# Shaping a minibinder against a Thermogladius DUF721 protein

The target, a DUF721 domain-containing protein from Thermogladius: MAYIPRGVHPRVFNNMIRDLRGRGLWAERHSYSMRVMYEGRFVASLHFYPGYNIVEVRLYAESPQLNEKLKSLINGVIAQYLPEYRVDVKVIR

The starting design, a 92-residue minibinder: SLFAALRAFNNLKAVGYAALARHPDPESQAVILEALDFAFRAEDAFRGGRRTLPDFDVDALERPRGMTRRQFRRFERRLRRRREDVRRRVAQ

Modelled complex:
Amino acid sequence: MAYIPRGVHPRVFNNMIRDLRGRGLWAERHSYSMRVMYEGRFVASLHFYPGYNIVEVRLYAESPQLNEKLKSLINGVIAQYLPEYRVDVKVIR
Amino acid sequence: SLFAALRAFNNLKAVGYAALARHPDPESQAVILEALDFAFRAEDAFRGGRRTLPDFDVDALERPRGMTRRQFRRFERRLRRRREDVRRRVAQ
Repeated sequence: MAYIPRGVHPRVFNNMIRDLRGRGLWAERHSYSMRVMYEGRFVASLHFYPGYNIVEVRLYAESPQLNEKLKSLINGVIAQYLPEYRVDVKVIR
Repeated sequence: SLFAALRAFNNLKAVGYAALARHPDPESQAVILEALDFAFRAEDAFRGGRRTLPDFDVDALERPRGMTRRQFRRFERRLRRRREDVRRRVAQ
């Protein structure tokens, strides 16, 4: 069996998703990634590296103002539920 | 290494996610999600101990109306490149 590093407990992911949804950010997890919808549009993806405590956040909104809001909200949720994680944010054009 | 494999899966998913952002029409979303489904299934199989990828035929994808032929060929080329990277990392 392949070595699986210490992962994130599913309840932690579920709590993060609930929090994001309460902020109007519809999140859905697939394996070690999340996709995030806002007002019917795909706006962000989160890419986790379990066991390495890194998450890459990719922001896709066309509005720079929306991307700054997304960065702030997503960072805050990650800091609350996964405070040990390093967050690398990239805006994708 | 395990990190390299995780990065390869995340890079493959990133191709699909970038395309979802660029092509919001439902037909494009459906084709792109088909490709993302492969990435999700492949990563799940890897977590389950598999060292080979599930079947996925990029050439069988049909170009949606919301993508030009050039955009679709680029999408397919990026998918193939990242799928090959994942295949190599999973085999290690």

The site is a set of target strands carrying H30, S33, R35, F42, S45, H47, Y49 and R58, bordered by loops carrying S31, Y32, Y52 and Y60. The binder lays helix 1 across it, while helix 2 meets the region around H30 and S31. All structures and outcomes here are computed predictions, not experimental measurements. Each trial changes one binder residue in the best design so far.

## Helix 2 and the loop before it

Trial 1 makes D44→S in helix 2, where the aspartate hydrogen-bonds to target S31. Computed binding stays about level. The serine finds no steady partner, which suggests that this bond is dispensable. The starting design is retained.

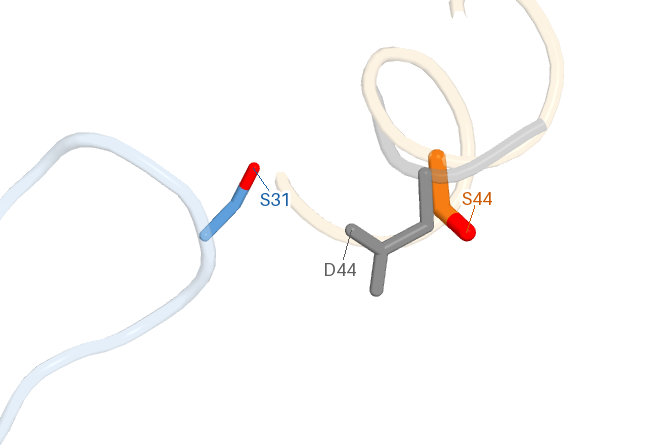
D44→S near target S31, with the old side chain gray, the new one orange and target residues blue. Throughout, dashed lines are the polar contacts of just the one model drawn; some don't hold up in repeat predictions, and the text doesn't count them.

Trial 2 tries E43→L, replacing a glutamate that rests against target S31 and hydrogen-bonds to it. The change is predicted to weaken binding and is dropped. Leucine only grazes target S31 and Y32, probably giving up a polar contact for little packing in return.

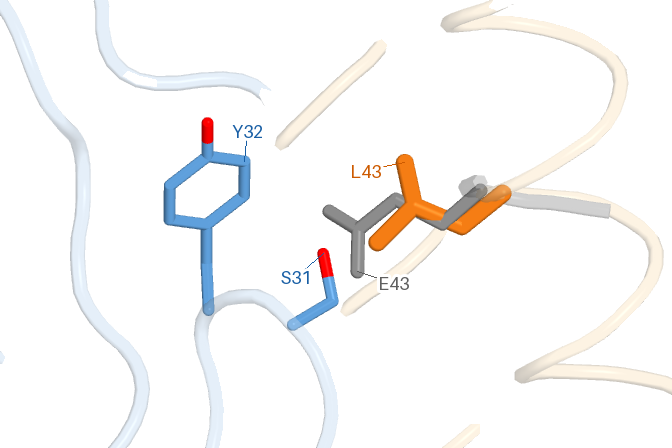
E43→L with target S31 and Y32.

Trial 3 makes P24→R in the loop after helix 1, where proline lies against target R41. Computed binding goes up, and R24 is carried forward. The arginine still touches R41 and forms a salt bridge with target E62, an attraction that may outweigh having two positive charges close together.

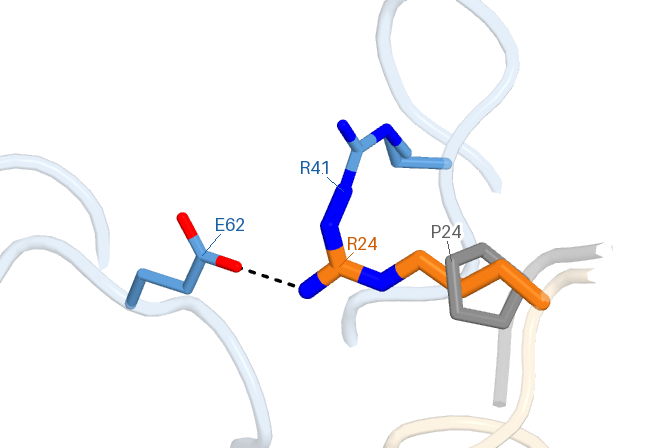
P24→R with target R41 and E62.

## Helix packing and the binder's tail

Trial 4, F40→L, removes a helix 2 ring that sits against target H30. Computed binding goes down sharply, so F40 stays. Leucine also touches H30, and the contacts alone do not explain the loss.

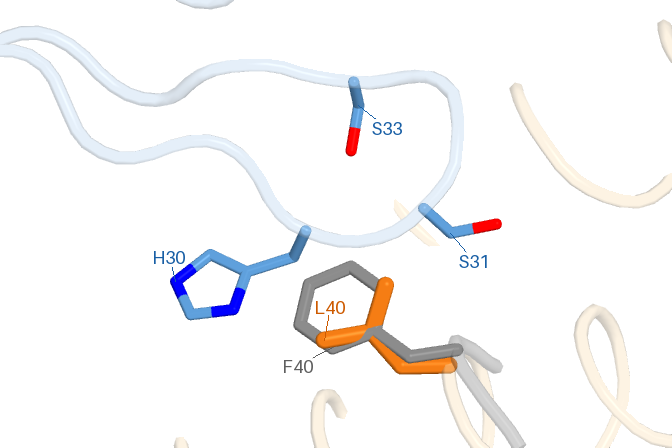
F40→L with target H30, S31 and S33.

In trial 5, A21→G takes away a helix 1 methyl group nestled against target F42 and Y60. This is predicted to weaken binding greatly, and alanine is kept. Glycine barely reaches target R41 and F42, and binder L20 loses F42 too. Lost nonpolar packing and a more flexible helix are both plausible causes.

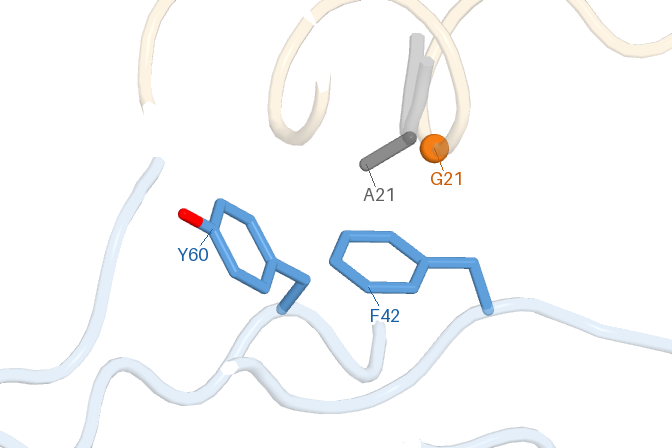
A21→G with target F42 and Y60.

Trial 6 makes Q92→R at the binder's C-terminus, which only brushes target M1. Computed binding goes down, and the change is discarded. Arginine has no lasting target contact. Hydrogen bonds come and go elsewhere, but none clearly accounts for the result.

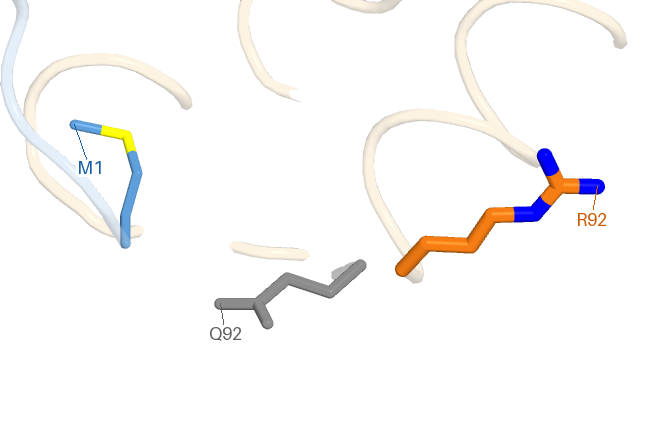
Q92→R near target M1.

Trial 7 returns to the ring against target H30 with F40→I. Computed binding is essentially unchanged, and F40 remains. Isoleucine keeps the H30 contact, while binder K13 gains hydrogen bonds to target S33 and the H30 backbone. A ring is apparently not essential here.

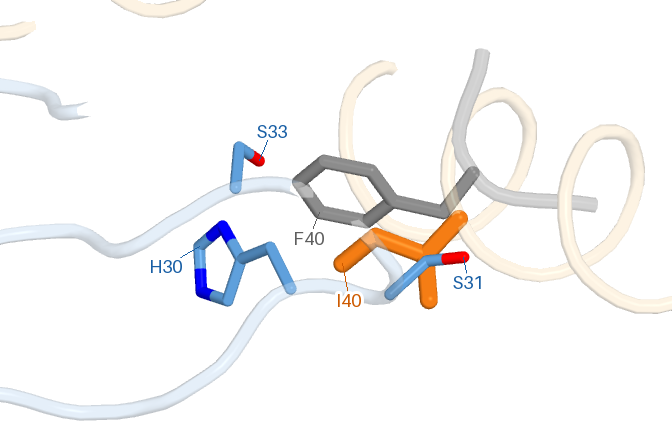
F40→I with target H30, S31 and S33.

Trial 8 replaces the same H30-facing ring by F40→M. The change is predicted to weaken binding and is set aside. Methionine touches H30 as well. All four residues seen here are hydrophobic and reach that histidine, so their differences may lie in exact shape, though the contacts do not show how.

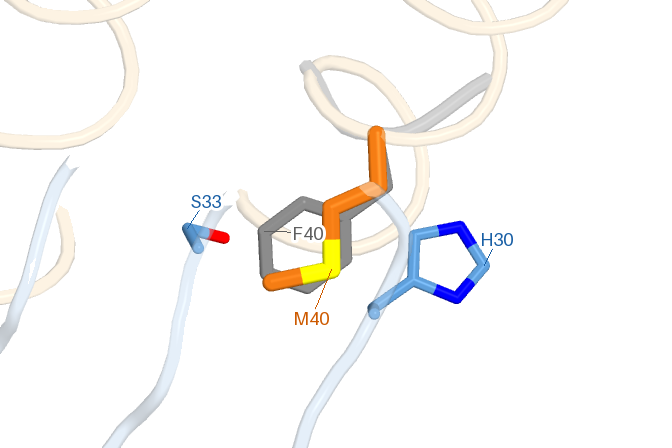
F40→M with target H30 and S33.

## The face of helix 1

Trial 9 makes F3→E. The phenylalanine lies against target Y49, Y52 and I54, and its backbone hydrogen-bonds to Y52. Computed binding goes down steeply, so F3 stays. Glutamate keeps both interactions with Y52 but loses Y49 and I54. A charged side chain is probably a poor match for this aromatic, nonpolar patch.

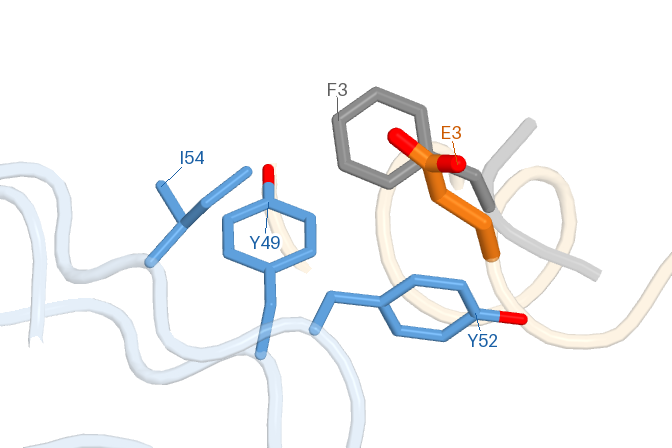
F3→E with target Y49, Y52 and I54.

Trial 10, Y17→Q, replaces a tyrosine that spans target R35, F42, S45 and H47 and hydrogen-bonds to S33. It is predicted to weaken binding severely and is not kept. The variant cannot be placed reliably on the target, so its contacts are unknown. Glutamine presumably cannot replace the ring's broad surface.

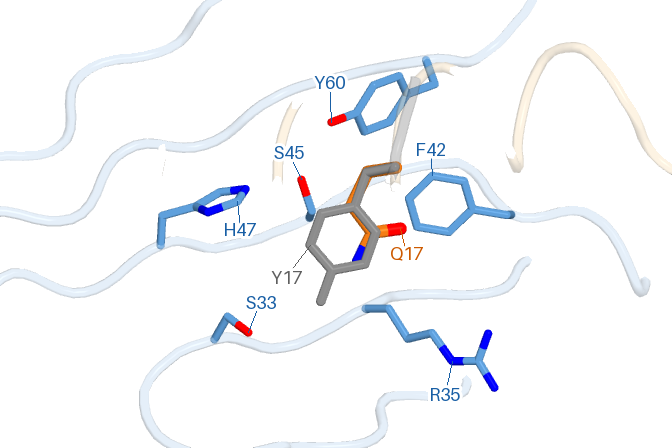
Y17→Q laid onto the earlier design's pose, with target S33, R35, F42, S45, H47 and Y60.

Trial 11 makes L2→P at the start of the helix, where leucine leans on target Y52. Computed binding goes down, and leucine stays. Proline touches target Y3 instead. Its constrained backbone may shift how the helix begins.

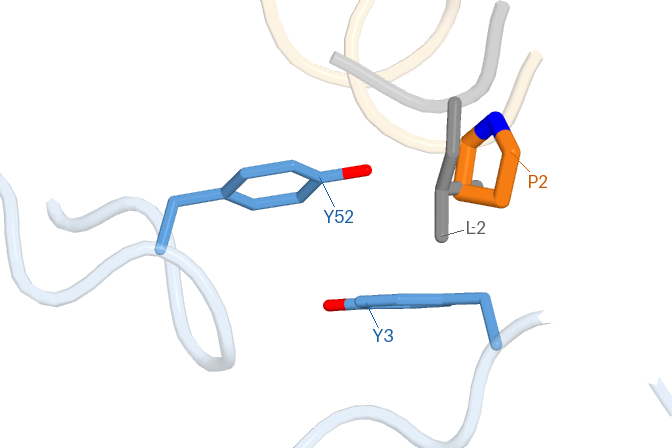
L2→P with target Y3 and Y52.

In trial 12, N10→L replaces an asparagine lying against target H47 and Y49. Computed binding goes down by a large margin, and N10 is retained. Leucine keeps H47 but trades Y49 for target E56 and R58. A nonpolar group likely suits these charged neighbours poorly, and a new salt bridge from binder R7 to E56 does not compensate.

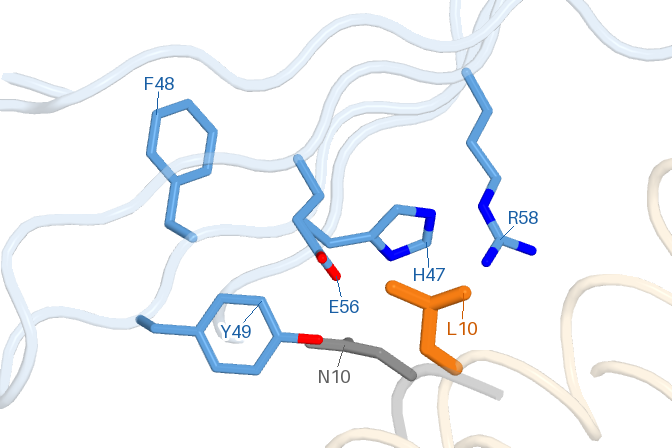
N10→L with target H47, F48, Y49, E56 and R58.

Trial 13 tries F3→L at the ring touching target Y49, Y52 and I54. This is predicted to weaken binding, so the ring stays. Leucine holds both tyrosines and the backbone hydrogen bond but misses I54. Its penalty is smaller than glutamate's, suggesting that nonpolar character helps and that phenylalanine's size adds more.

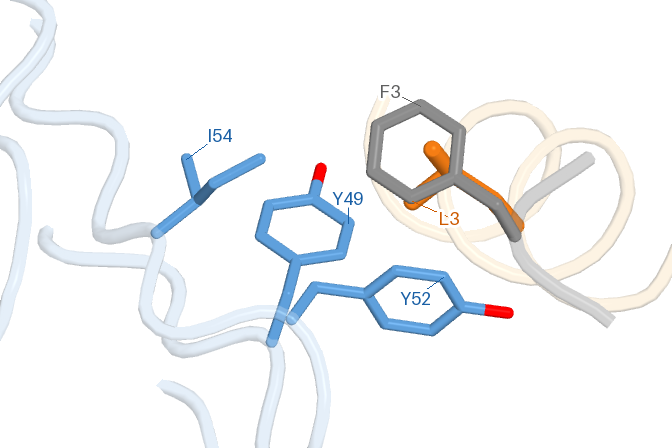
F3→L with target Y49, Y52 and I54.

Trial 14 makes Y17→L, again replacing the ring that covers target R35, F42, S45 and H47 and bonds to S33. Computed binding goes down sharply, and Y17 is kept. Leucine reaches only target R35 and Y60, and binder F3, L6 and N10 each lose a contact. With both polar and aliphatic replacements faring badly, the large ring seems to seat the whole helix.

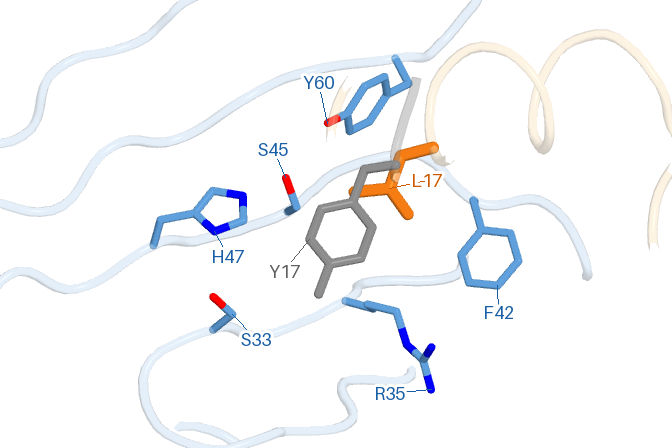
Y17→L with target S33, R35, F42, S45, H47 and Y60.

## Around H47 and out to the rim

Trial 15 makes A14→D midway along helix 1, where alanine touches target R58. The change is predicted to strengthen binding and joins R24 in the best design so far. Aspartate lies against target H47 and hydrogen-bonds to it and to S45, probably satisfying polar groups that a methyl cannot. Binder N10 and K13 gain bonds to target S33, while Y17 loses its own.

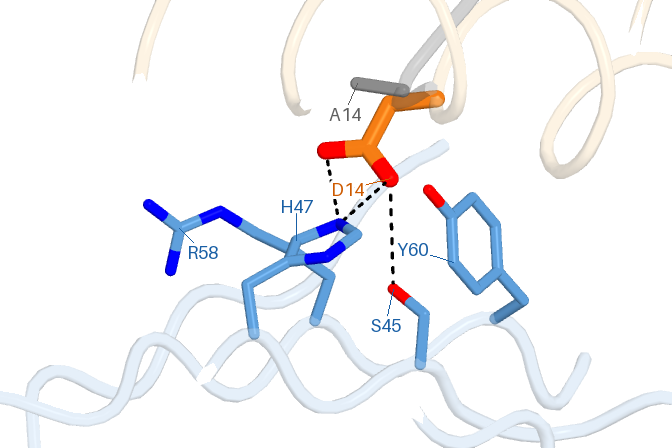
A14→D with target S45, H47, R58 and Y60.

Trial 16, L2→R, changes a leucine that now only skims target Y52. Computed binding holds about steady, and L2 remains. Arginine skims Y52 too. This fits a peripheral position where proline's earlier cost may have come from its backbone geometry.

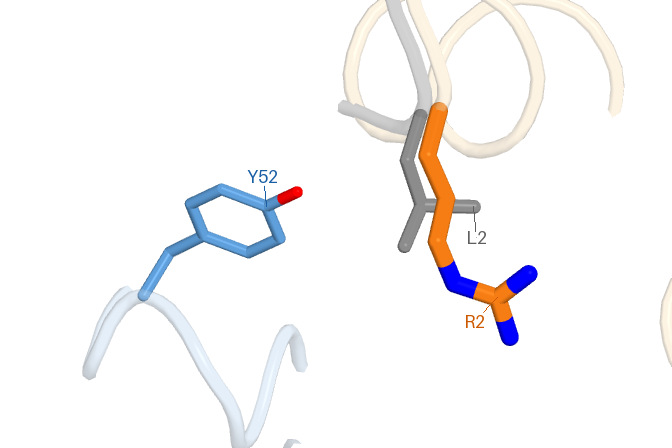
L2→R near target Y52.

Trial 17 makes E34→Q at a helix 2 position with no steady target contact. Computed binding hardly moves, so E34 stays. Glutamine also makes no lasting contact, and the charge here seems to matter little.

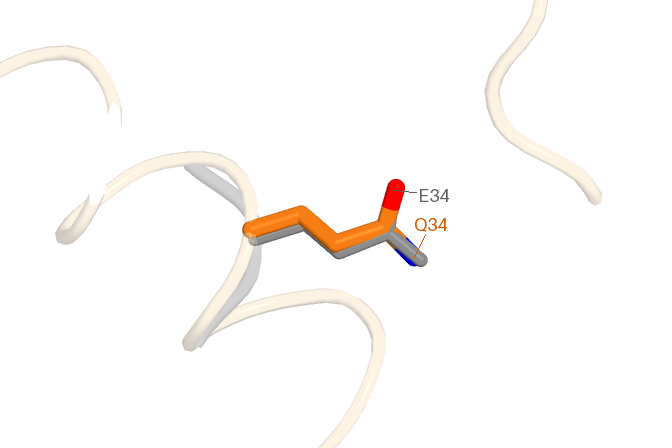
E34→Q, with no target residue close enough to draw.

Trial 18 repeats N10→L with D14 in place, when the asparagine touches target H47 and hydrogen-bonds to S33, H47 and Y49. Computed binding goes down, and the change is dropped. Leucine again meets target H47, E56 and R58 but cannot make those bonds. Binder D14 gains a salt bridge with R58 and loses its bond to S45. Both attempts suggest that position 10 is better polar.

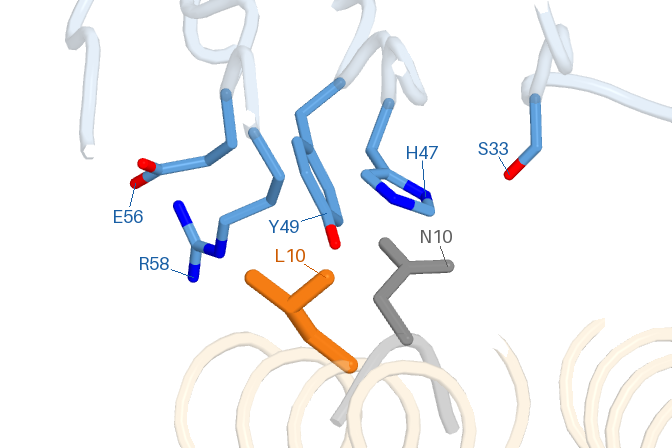
N10→L with target S33, H47, Y49, E56 and R58.

## The assembled interface

The best design overall carries P24→R and A14→D: SLFAALRAFNNLKDVGYAALARHRDPESQAVILEALDFAFRAEDAFRGGRRTLPDFDVDALERPRGMTRRQFRRFERRLRRRREDVRRRVAQ

Its computed binding is far stronger than the starting design's, and its interface is modelled with confidence. R24 still lies against target R41, although the salt bridge to E62 is not among the final contacts.

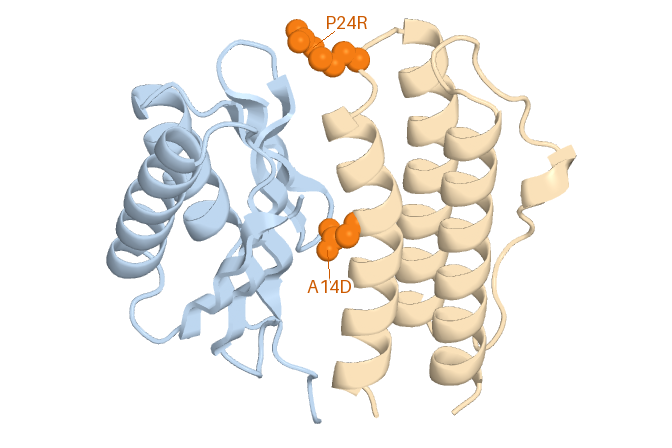
The final complex, with the target pale blue, the binder pale orange and the side chains that differ from the start as orange spheres.

## What this target wants

The predictions favor a helix with nonpolar packing on either side of a polar centre. Binder F3 supplies a large ring for target Y49, Y52 and I54. Further along, binder Y17 covers target R35, F42, S45, H47 and Y60, and A21 sets a methyl against F42 and Y60. Between them, binder N10 and D14 provide short hydrogen-bonding side chains for target S33, S45, H47 and Y49.

At the edges, the predictions favor arginine at binder position 24, phenylalanine or isoleucine at 40, and glutamate over leucine at 43. They tolerate R2, Q34 and S44. They disfavor smaller or charged replacements for the ring at 3, glutamine or leucine at 17, leucine at 10, glycine at 21, leucine or methionine at 40, proline at 2 and arginine at 92.